# Mutating a nanobody against the tryptophan synthase alpha chain

The target was the tryptophan synthase alpha chain from Chloroflexota: MNRIDAAFAARPAFMPYFPLGYPTPEISVDVIEALAKNGADLIEVGVPFSDPLADGPVIQRATQIALQNGMTVARALAAVRELRARGVTIPLVLMSYYNPLMAASRGLPRLALDAAHAGADGFIVPDLPPEEAAEFEAAINPLPQIRMLAPTTPAQRIHTITQNARGFLYLVSLTGVTGARHHLPEGLPDFVARVRAVQTRHGASLALCVGFGISTPEQARAVGQLADGVIVGSACVKTVGEAPDPARAAGAFARAFKAAIADLTGL

The starting nanobody, numbered sequentially along its chain, was: QLQLVESGGGLVQAGGSMRLSCAASGSILYDVMGWHRQAPGKQRELVAAIALSYPVYDDSVKGRFTISRDNTKNTVYLQMNSLKVEDTAVYYCARKGVHSRGGFDYWGQGTQVTVSS

Backbone model:
Amino acid sequence: MNRIDAAFAARPAFMPYFPLGYPTPEISVDVIEALAKNGADLIEVGVPFSDPLADGPVIQRATQIALQNGMTVARALAAVRELRARGVTIPLVLMSYYNPLMAASRGLPRLALDAAHAGADGFIVPDLPPEEAAEFEAAINPLPQIRMLAPTTPAQRIHTITQNARGFLYLVSLTGVTGARHHLPEGLPDFVARVRAVQTRHGASLALCVGFGISTPEQARAVGQLADGVIVGSACVKTVGEAPDPARAAGAFARAFKAAIADLTGL
Amino acid sequence: QLQLVESGGGLVQAGGSMRLSCAASGSILYDVMGWHRQAPGKQRELVAAIALSYPVYDDSVKGRFTISRDNTKNTVYLQMNSLKVEDTAVYYCARKGVHSRGGFDYWGQGTQVTVSS
């Protein structure tokens, strides 16, 4: 019955990212609503943090603006609640760093309760690897922490990271390089294949979602031919957030990306 | 829709070799392709699988069997060396589609491999 599992009933999924509080708190909610209502299958909802080591320059700038606008974890949860009141029914997964979650919460049980009551479906915490996450994962149960894999992750570690994982697996690049010239980033098919081989050996089949090398609907389609989800981060933030009418741009963005992958279902 | 046709099975002496082939009717480039086997009275089990160039093997066949593919022919192979009587089974080619929610979703009809002492 969880929303994340339902979102992957039809694959590939279109999974945009957008930070709350950018360009303003009100506009960011309008944007996320428009993404959800125009074809997004799951949305990664950014909770701003001042030192985002894994983010590129577009997301870093948007995060800085969100902080200047007073965005906090508490206000982010209120925005999720507002999105549910507006009829957003797809998964909303909070992307945040560990320190802001801990600093802003009145303890992990309170954070977990507030996130579940707001209608959040899980967490992506890039700076909290699985071997350090036992307390956090226990506290947020039944909400999942989405686990992450990089191209450099060795096969034994892939198995360790995917063991008992829930939701989906987030395949990330190391910072710096995204290939865009021919529809697929260099090395992406090999990375996805490596994870799938390890999963297959161990009888696992959690959805594999790719969050790099995607800035156009054509690239999303190319990635969608080999992955279970296409995560669009900085391109979404730049195109939508810099538009004169961000909510209208969000609707058009989502329709274009969803249309590009819609006929891949059932391949 | 997608069809998988196995070939290459038959009777072989213990210690011998055999090569199975699986021809797919369409592109399998990004799919996981696998060989499963089912011995009489036993459950079907994964023998080997391959995604692009990355093979995985059941421990009972590691070092003896090699899975490979030819993407230009949409064909997957299982080279079986040092065959044992215990390898006697029906061998099935199977496909786990890119967007499959679970396991393998297309299966061949199977080919019998019999290893005699």

All structures and binding outcomes described here were computed, not measured.

## Step 1: R95T

Predicted affinity following R95T turned out essentially unchanged. Binder R95, in CDR3, had no consistent contact with the target, and neither did the smaller, neutral threonine. The positive charge therefore seemed to contribute little. The starting design remained the baseline, the best design so far.

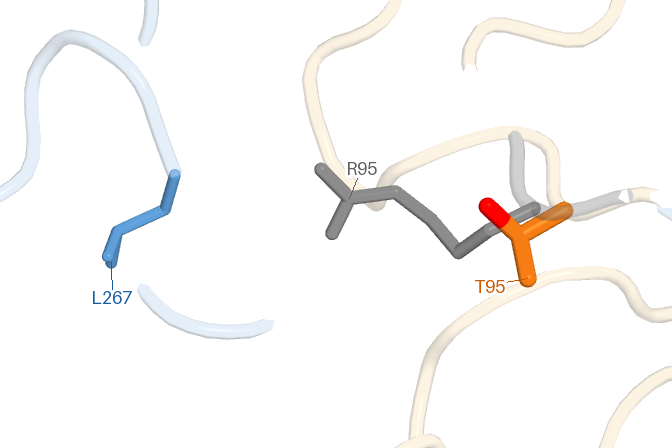
R95T is shown near target L267, with the old side chain gray, the new one orange and the target residue blue. Dashes in these pictures mark polar contacts in a single prediction; the description keeps to bonds found in a majority of the models.

## Step 2: R95Y

Introducing R95Y gave no real shift in predicted binding. Like arginine, tyrosine formed no lasting contact. Next door, binder K96 lost its hydrogen bond to the backbone of target A204, which suggested that this bond was dispensable. The baseline was kept.

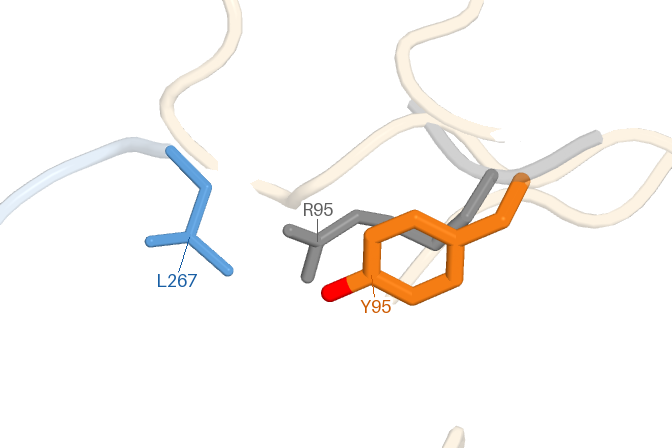
R95Y is shown near target L267.

## Step 3: Y30I

The Y30I variant showed a large loss of predicted affinity and was dropped. In CDR1, binder Y30 had rested against target P189 and L226, two nonpolar helix residues. With isoleucine, the nanobody could not be placed reliably. Hydrophobicity alone was apparently insufficient, perhaps because a short, branched side chain lacked the ring's reach.

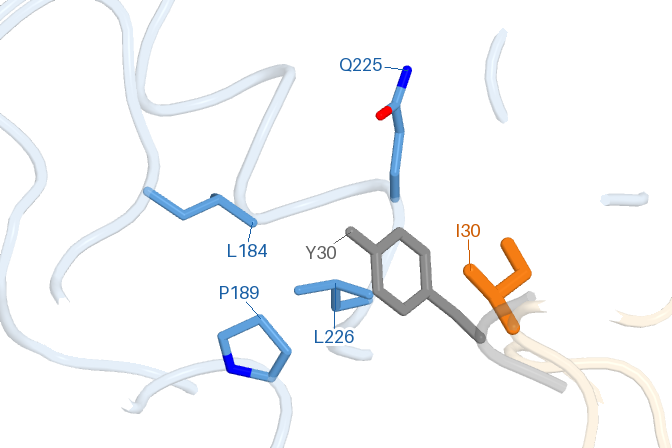
Y30I is shown with target L184, P189, Q225 and L226.

## Step 4: V98T

When V98T was applied, predicted binding went down sharply, so the baseline stood. Binder V98, in CDR3, had lain against target Q225 and L226 while its backbone hydrogen-bonded to target R196. The variant had no dependable binding geometry. Threonine nearly matches valine in shape, so the likely cost was putting a hydroxyl where a methyl had suited nonpolar packing.

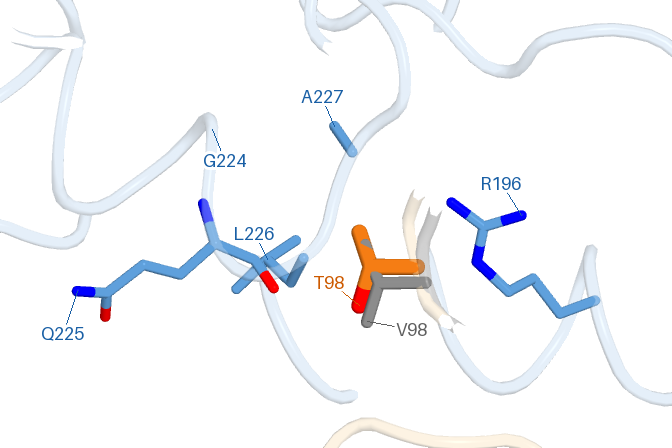
V98T is overlaid on the baseline pose, near target R196, Q225 and L226.

## Step 5: V32I+K96Q

V32I+K96Q pushed predicted binding far downward and was discarded. Binder V32, in CDR1, had packed against target R196 and T200, while binder K96 had bonded to the backbone of target A204. No trustworthy complex emerged. Isoleucine may have crowded the helix, or glutamine may have replaced lysine poorly, but the two effects could not be separated.

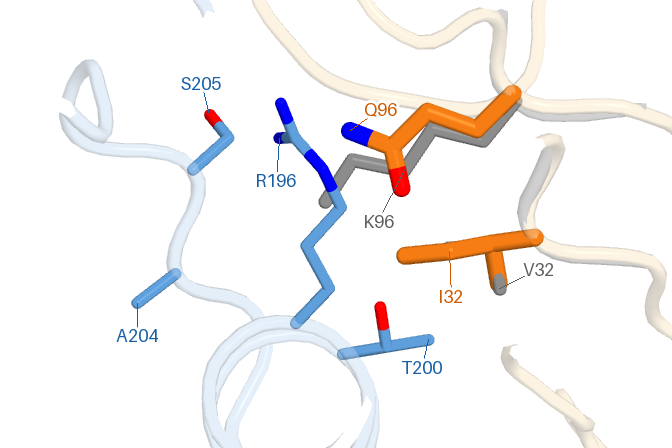
V32I+K96Q is overlaid on the baseline pose, with target R196, T200, A204 and S205.

## Step 6: H99R+G102S

Predicted affinity after H99R+G102S turned out much lower, and the baseline was retained. In CDR3, binder H99 had nestled against target R11 and P12 and hydrogen-bonded to the backbones of target G224 and A227. Binder G102 had only grazed target S205.

The variant's placement was uncertain. A long, positive arginine might have missed histidine's hydrogen bonds and been repelled by target R11, although this step isolated neither mutation.

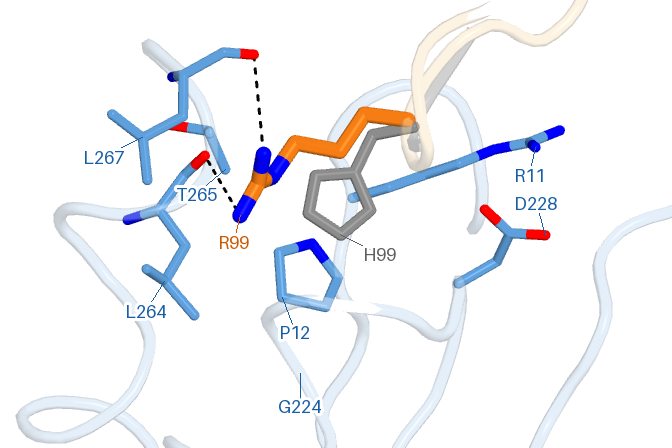
H99R is shown with target residues including R11, P12, G224 and D228.

## Step 7: V98P

Introducing V98P brought a steep decline in predicted binding, with no well-defined complex, and valine stayed. Proline restricts the backbone and lacks an amide hydrogen, so it may have disrupted both the backbone bond to target R196 and the packing against target Q225 and L226. Two quite different replacements for valine had now fared badly.

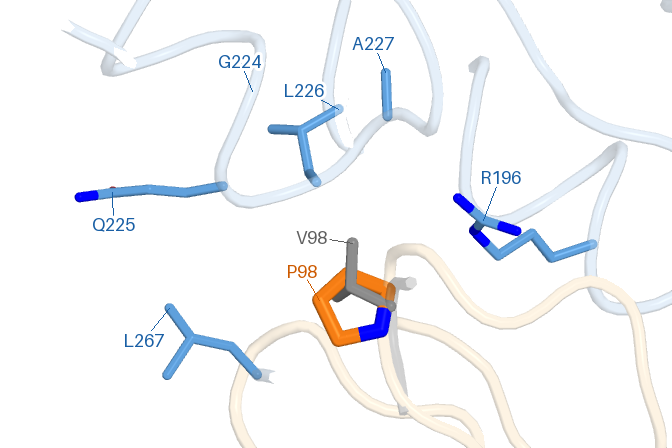
V98P is overlaid on the baseline pose, near target R196, Q225 and L226.

## Step 8: Y54G+R95E

The Y54G+R95E variant showed a large predicted affinity loss and was set aside. Binder Y54, in CDR2, had covered target D190, A193 and R194 along a helix, whereas binder R95 had no regular partner. The new contacts could not be assigned reliably. Removing the ring was a plausible cause, but the earlier tolerance at position 95 did not show that a negative charge there was harmless.

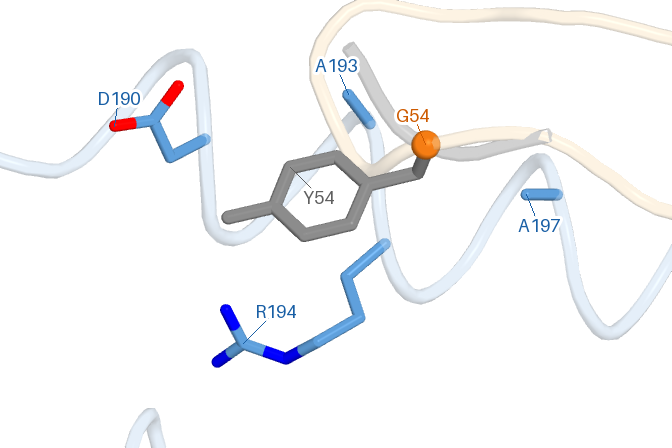
Y54G is overlaid on the baseline pose, with target D190, A193, R194 and A197.

## Step 9: Y57K+S100F

With Y57K+S100F applied, modelled binding fell steeply, and neither mutation was kept. Binder Y57, in CDR2, had merely brushed target R201, and binder S100, in CDR3, had been equally marginal against target R11. These faint contacts did not explain the loss, and the variant gave no credible arrangement to inspect.

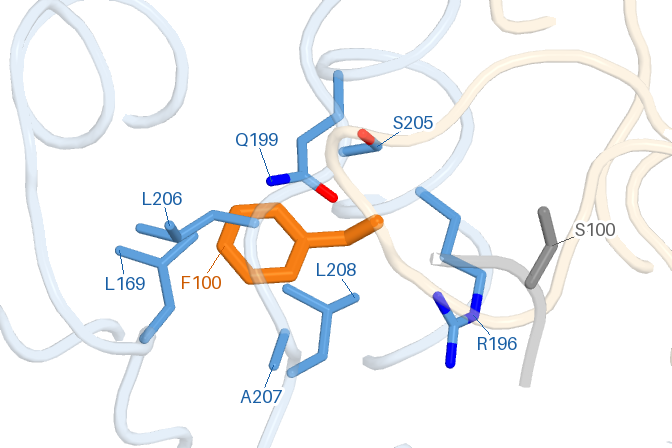
S100F is overlaid on the baseline pose, near target R196, Q199, S205 and L206.

## Step 10: Y30V+Y54N

Y30V+Y54N moved predicted binding downward, leaving the baseline in place. The pair removed two binder rings, one from target P189 and L226 and the other from target D190, A193 and R194. Where the smaller replacements sat was uncertain. Lost packing surface would fit steps 3 and 8, though it did not explain why this decline was milder.

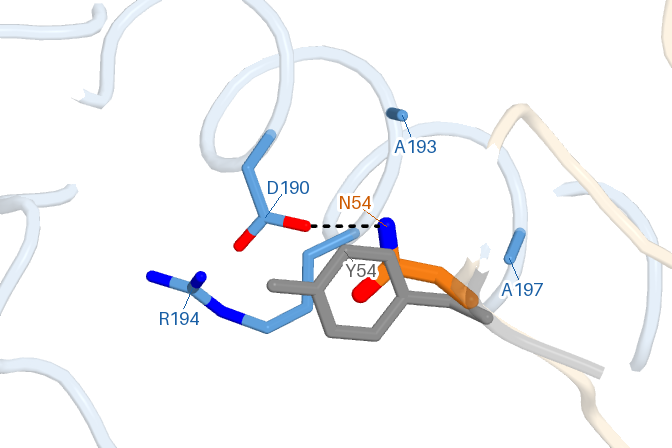
Y54N is shown with target D190, A193, R194 and A197.

## Step 11: V56Q

Computed affinity following V56Q came out far lower, and the mutation was rejected. Binder V56, in CDR2, had sat against target A197 and R201, one helical turn apart. With glutamine, no convincing binding mode was found. This spot probably suited a compact nonpolar group better than a longer amide needing hydrogen-bond partners.

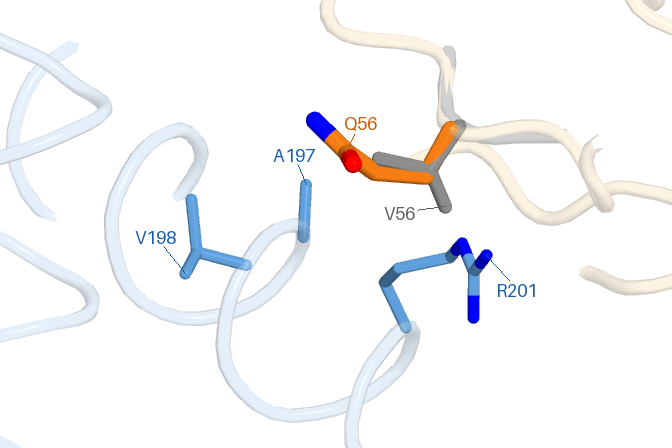
V56Q is shown with target A197, V198 and R201.

## Step 12: Y57R

Introducing Y57R produced a large decline in predicted binding, so tyrosine stayed. Its glancing contact with target R201 hardly accounted for this, and the variant's orientation was unresolved. Both lysine and arginine here had now appeared in poor variants. Positive charge near target R201 may have been unfavorable, or tyrosine may have supported the shape of CDR2.

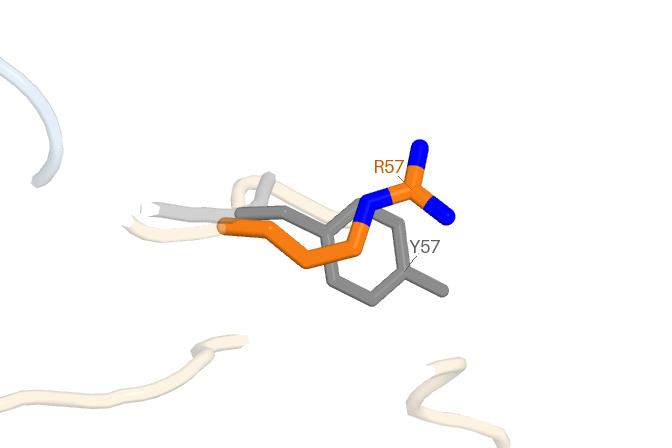
Y57R is shown with no target residue close enough to be drawn.

## Step 13: Y30F+Y54D

The Y30F+Y54D variant registered a large loss in predicted affinity and was not adopted. Binder position 30, previously against target P189 and L226, kept its ring but lost its hydroxyl. Position 54 traded its ring for a negative charge, which target D190 might have repelled. With two mutations and no reliable complex, the cause stayed open.

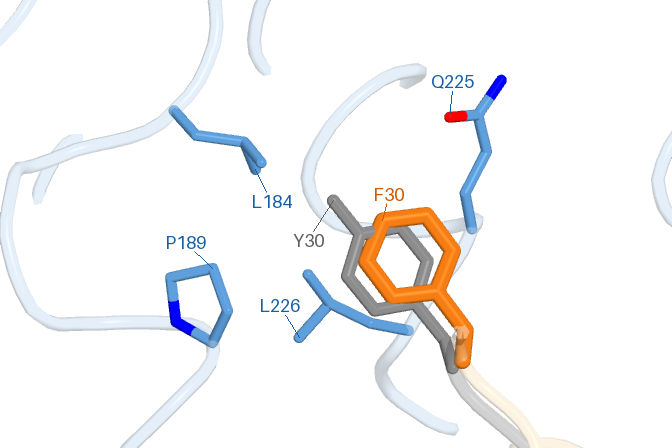
Y30F is overlaid on the baseline pose, with target L184, P189, Q225 and L226.

## Step 14: A49L

When A49L was applied, predicted binding went up greatly. Binder A49, in CDR2, had scarcely reached target T200, whereas leucine packed against target A197, T200 and R201. It probably filled spare room beside the helix, where even threonine and arginine offer nonpolar carbon surfaces.

Elsewhere, binder Y30 gained contact with target Q225, and binder Y54 exchanged target D190 and A193 for A197. The bond from binder K96 to target A204 disappeared again. The A49L variant became the baseline.

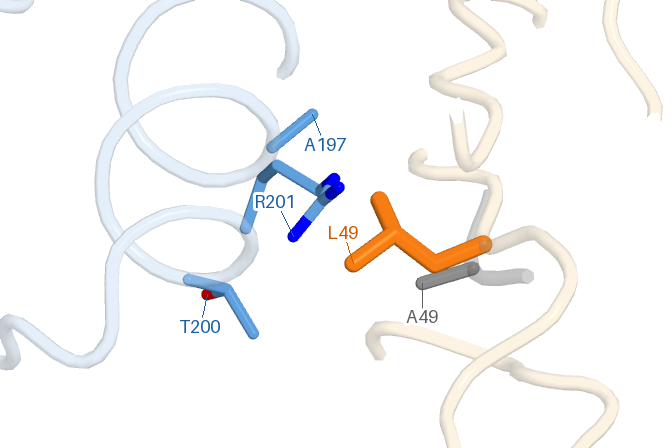
A49L is shown with target A197, T200 and R201.

## Step 15: K96R

K96R pushed predicted binding upward. In the baseline, binder K96 had simply leaned on target T200. Arginine kept that contact, added packing against target S205 and hydrogen-bonded to target Q199 and T200.

Its broad guanidinium group offers several hydrogen-bond donors. The new interactions apparently outweighed both the nearby positive charge of target R196 and a lost contact between binder V56 and target A197. K96R joined A49L in the baseline.

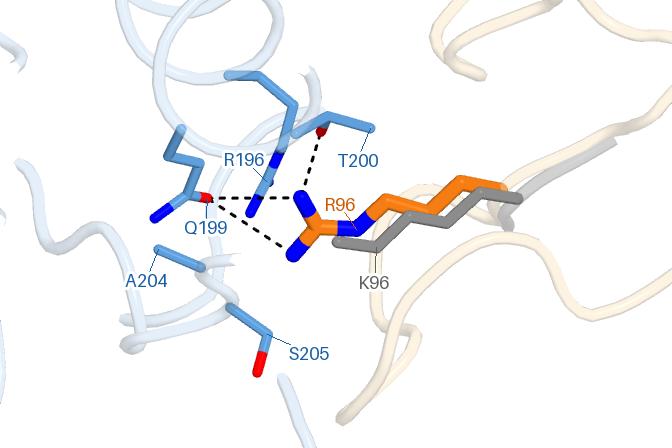
K96R is shown with target R196, Q199, T200, A204 and S205.

## Step 16: I28F+G102S

Predicted affinity following I28F+G102S turned out higher, and both mutations were carried forward. Binder position 28, in CDR1, had no persistent target contact before or after, and serine at 102 only skimmed target S205, as glycine had. Binder V56 regained its contact with target A197.

Direct contacts at the mutated sites did not explain the gain. An effect on loop shape was possible, but neither mutation could be credited alone. The result did make H99R the likelier cause of the loss in step 6.

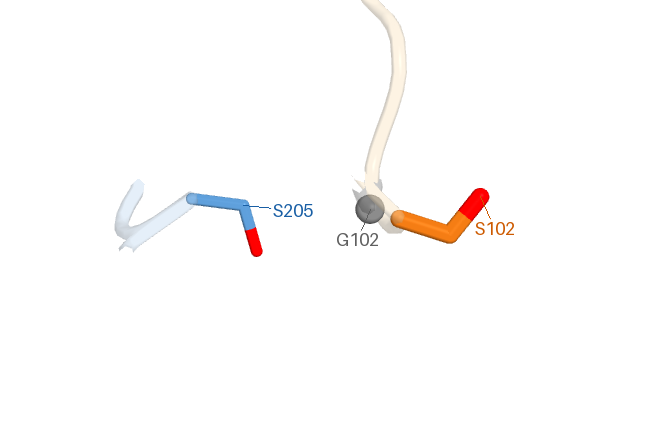
G102S is shown beside target S205.

## The final design and what this target wants

The best design carried I28F+A49L+K96R+G102S and was predicted, with a confidently modelled interface, to bind far better than the start: QLQLVESGGGLVQAGGSMRLSCAASGSFLYDVMGWHRQAPGKQRELVALIALSYPVYDDSVKGRFTISRDNTKNTVYLQMNSLKVEDTAVYYCARRGVHSRSGFDYWGQGTQVTVSS

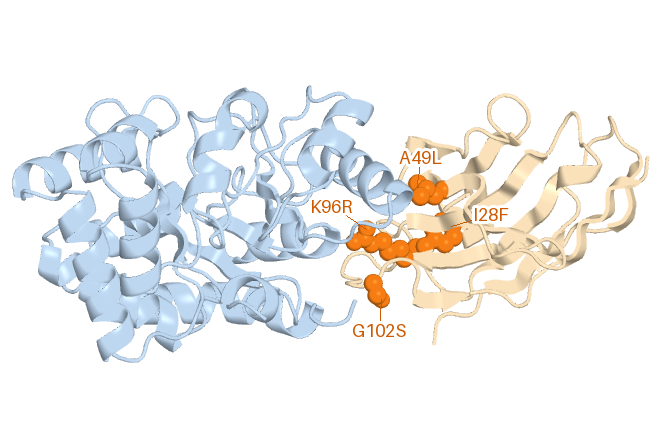
The whole final complex is shown with the target pale blue, the binder pale orange and the mutated side chains as orange spheres.

The predictions favored close, mostly nonpolar coverage of the target's helical surface from P189 to R201. Binder V32, L46, L49, A51, L52, Y54, V56 and F104 supplied it, while binder D58 formed the salt bridge to target R201 that D59 had made at the start. The clearest preferences were leucine over alanine at 49 and valine over glutamine at 56. Nearby, target Q225 and L226 were best served by tyrosine at binder position 30 and valine at 98.

In CDR3, the predictions favored polar side chains able to reach hydrogen-bond partners. Arginine at 96 engaged target Q199 and T200, and histidine at 99 bonded to the backbones of target G224 and A227. Binder R101, which was never varied, contacted target loop residues A9, R11 and S205. Position 95 accepted threonine or tyrosine without benefit.

The predictions argued against isoleucine at binder position 30, threonine or proline at 98, and arginine at 57. Replacing binder V32, Y54, H99 or S100 also looked risky, though that evidence came only from paired mutations. Overall, they favored keeping the existing packing residues and extending side chains that fell just short of the helix around target T200.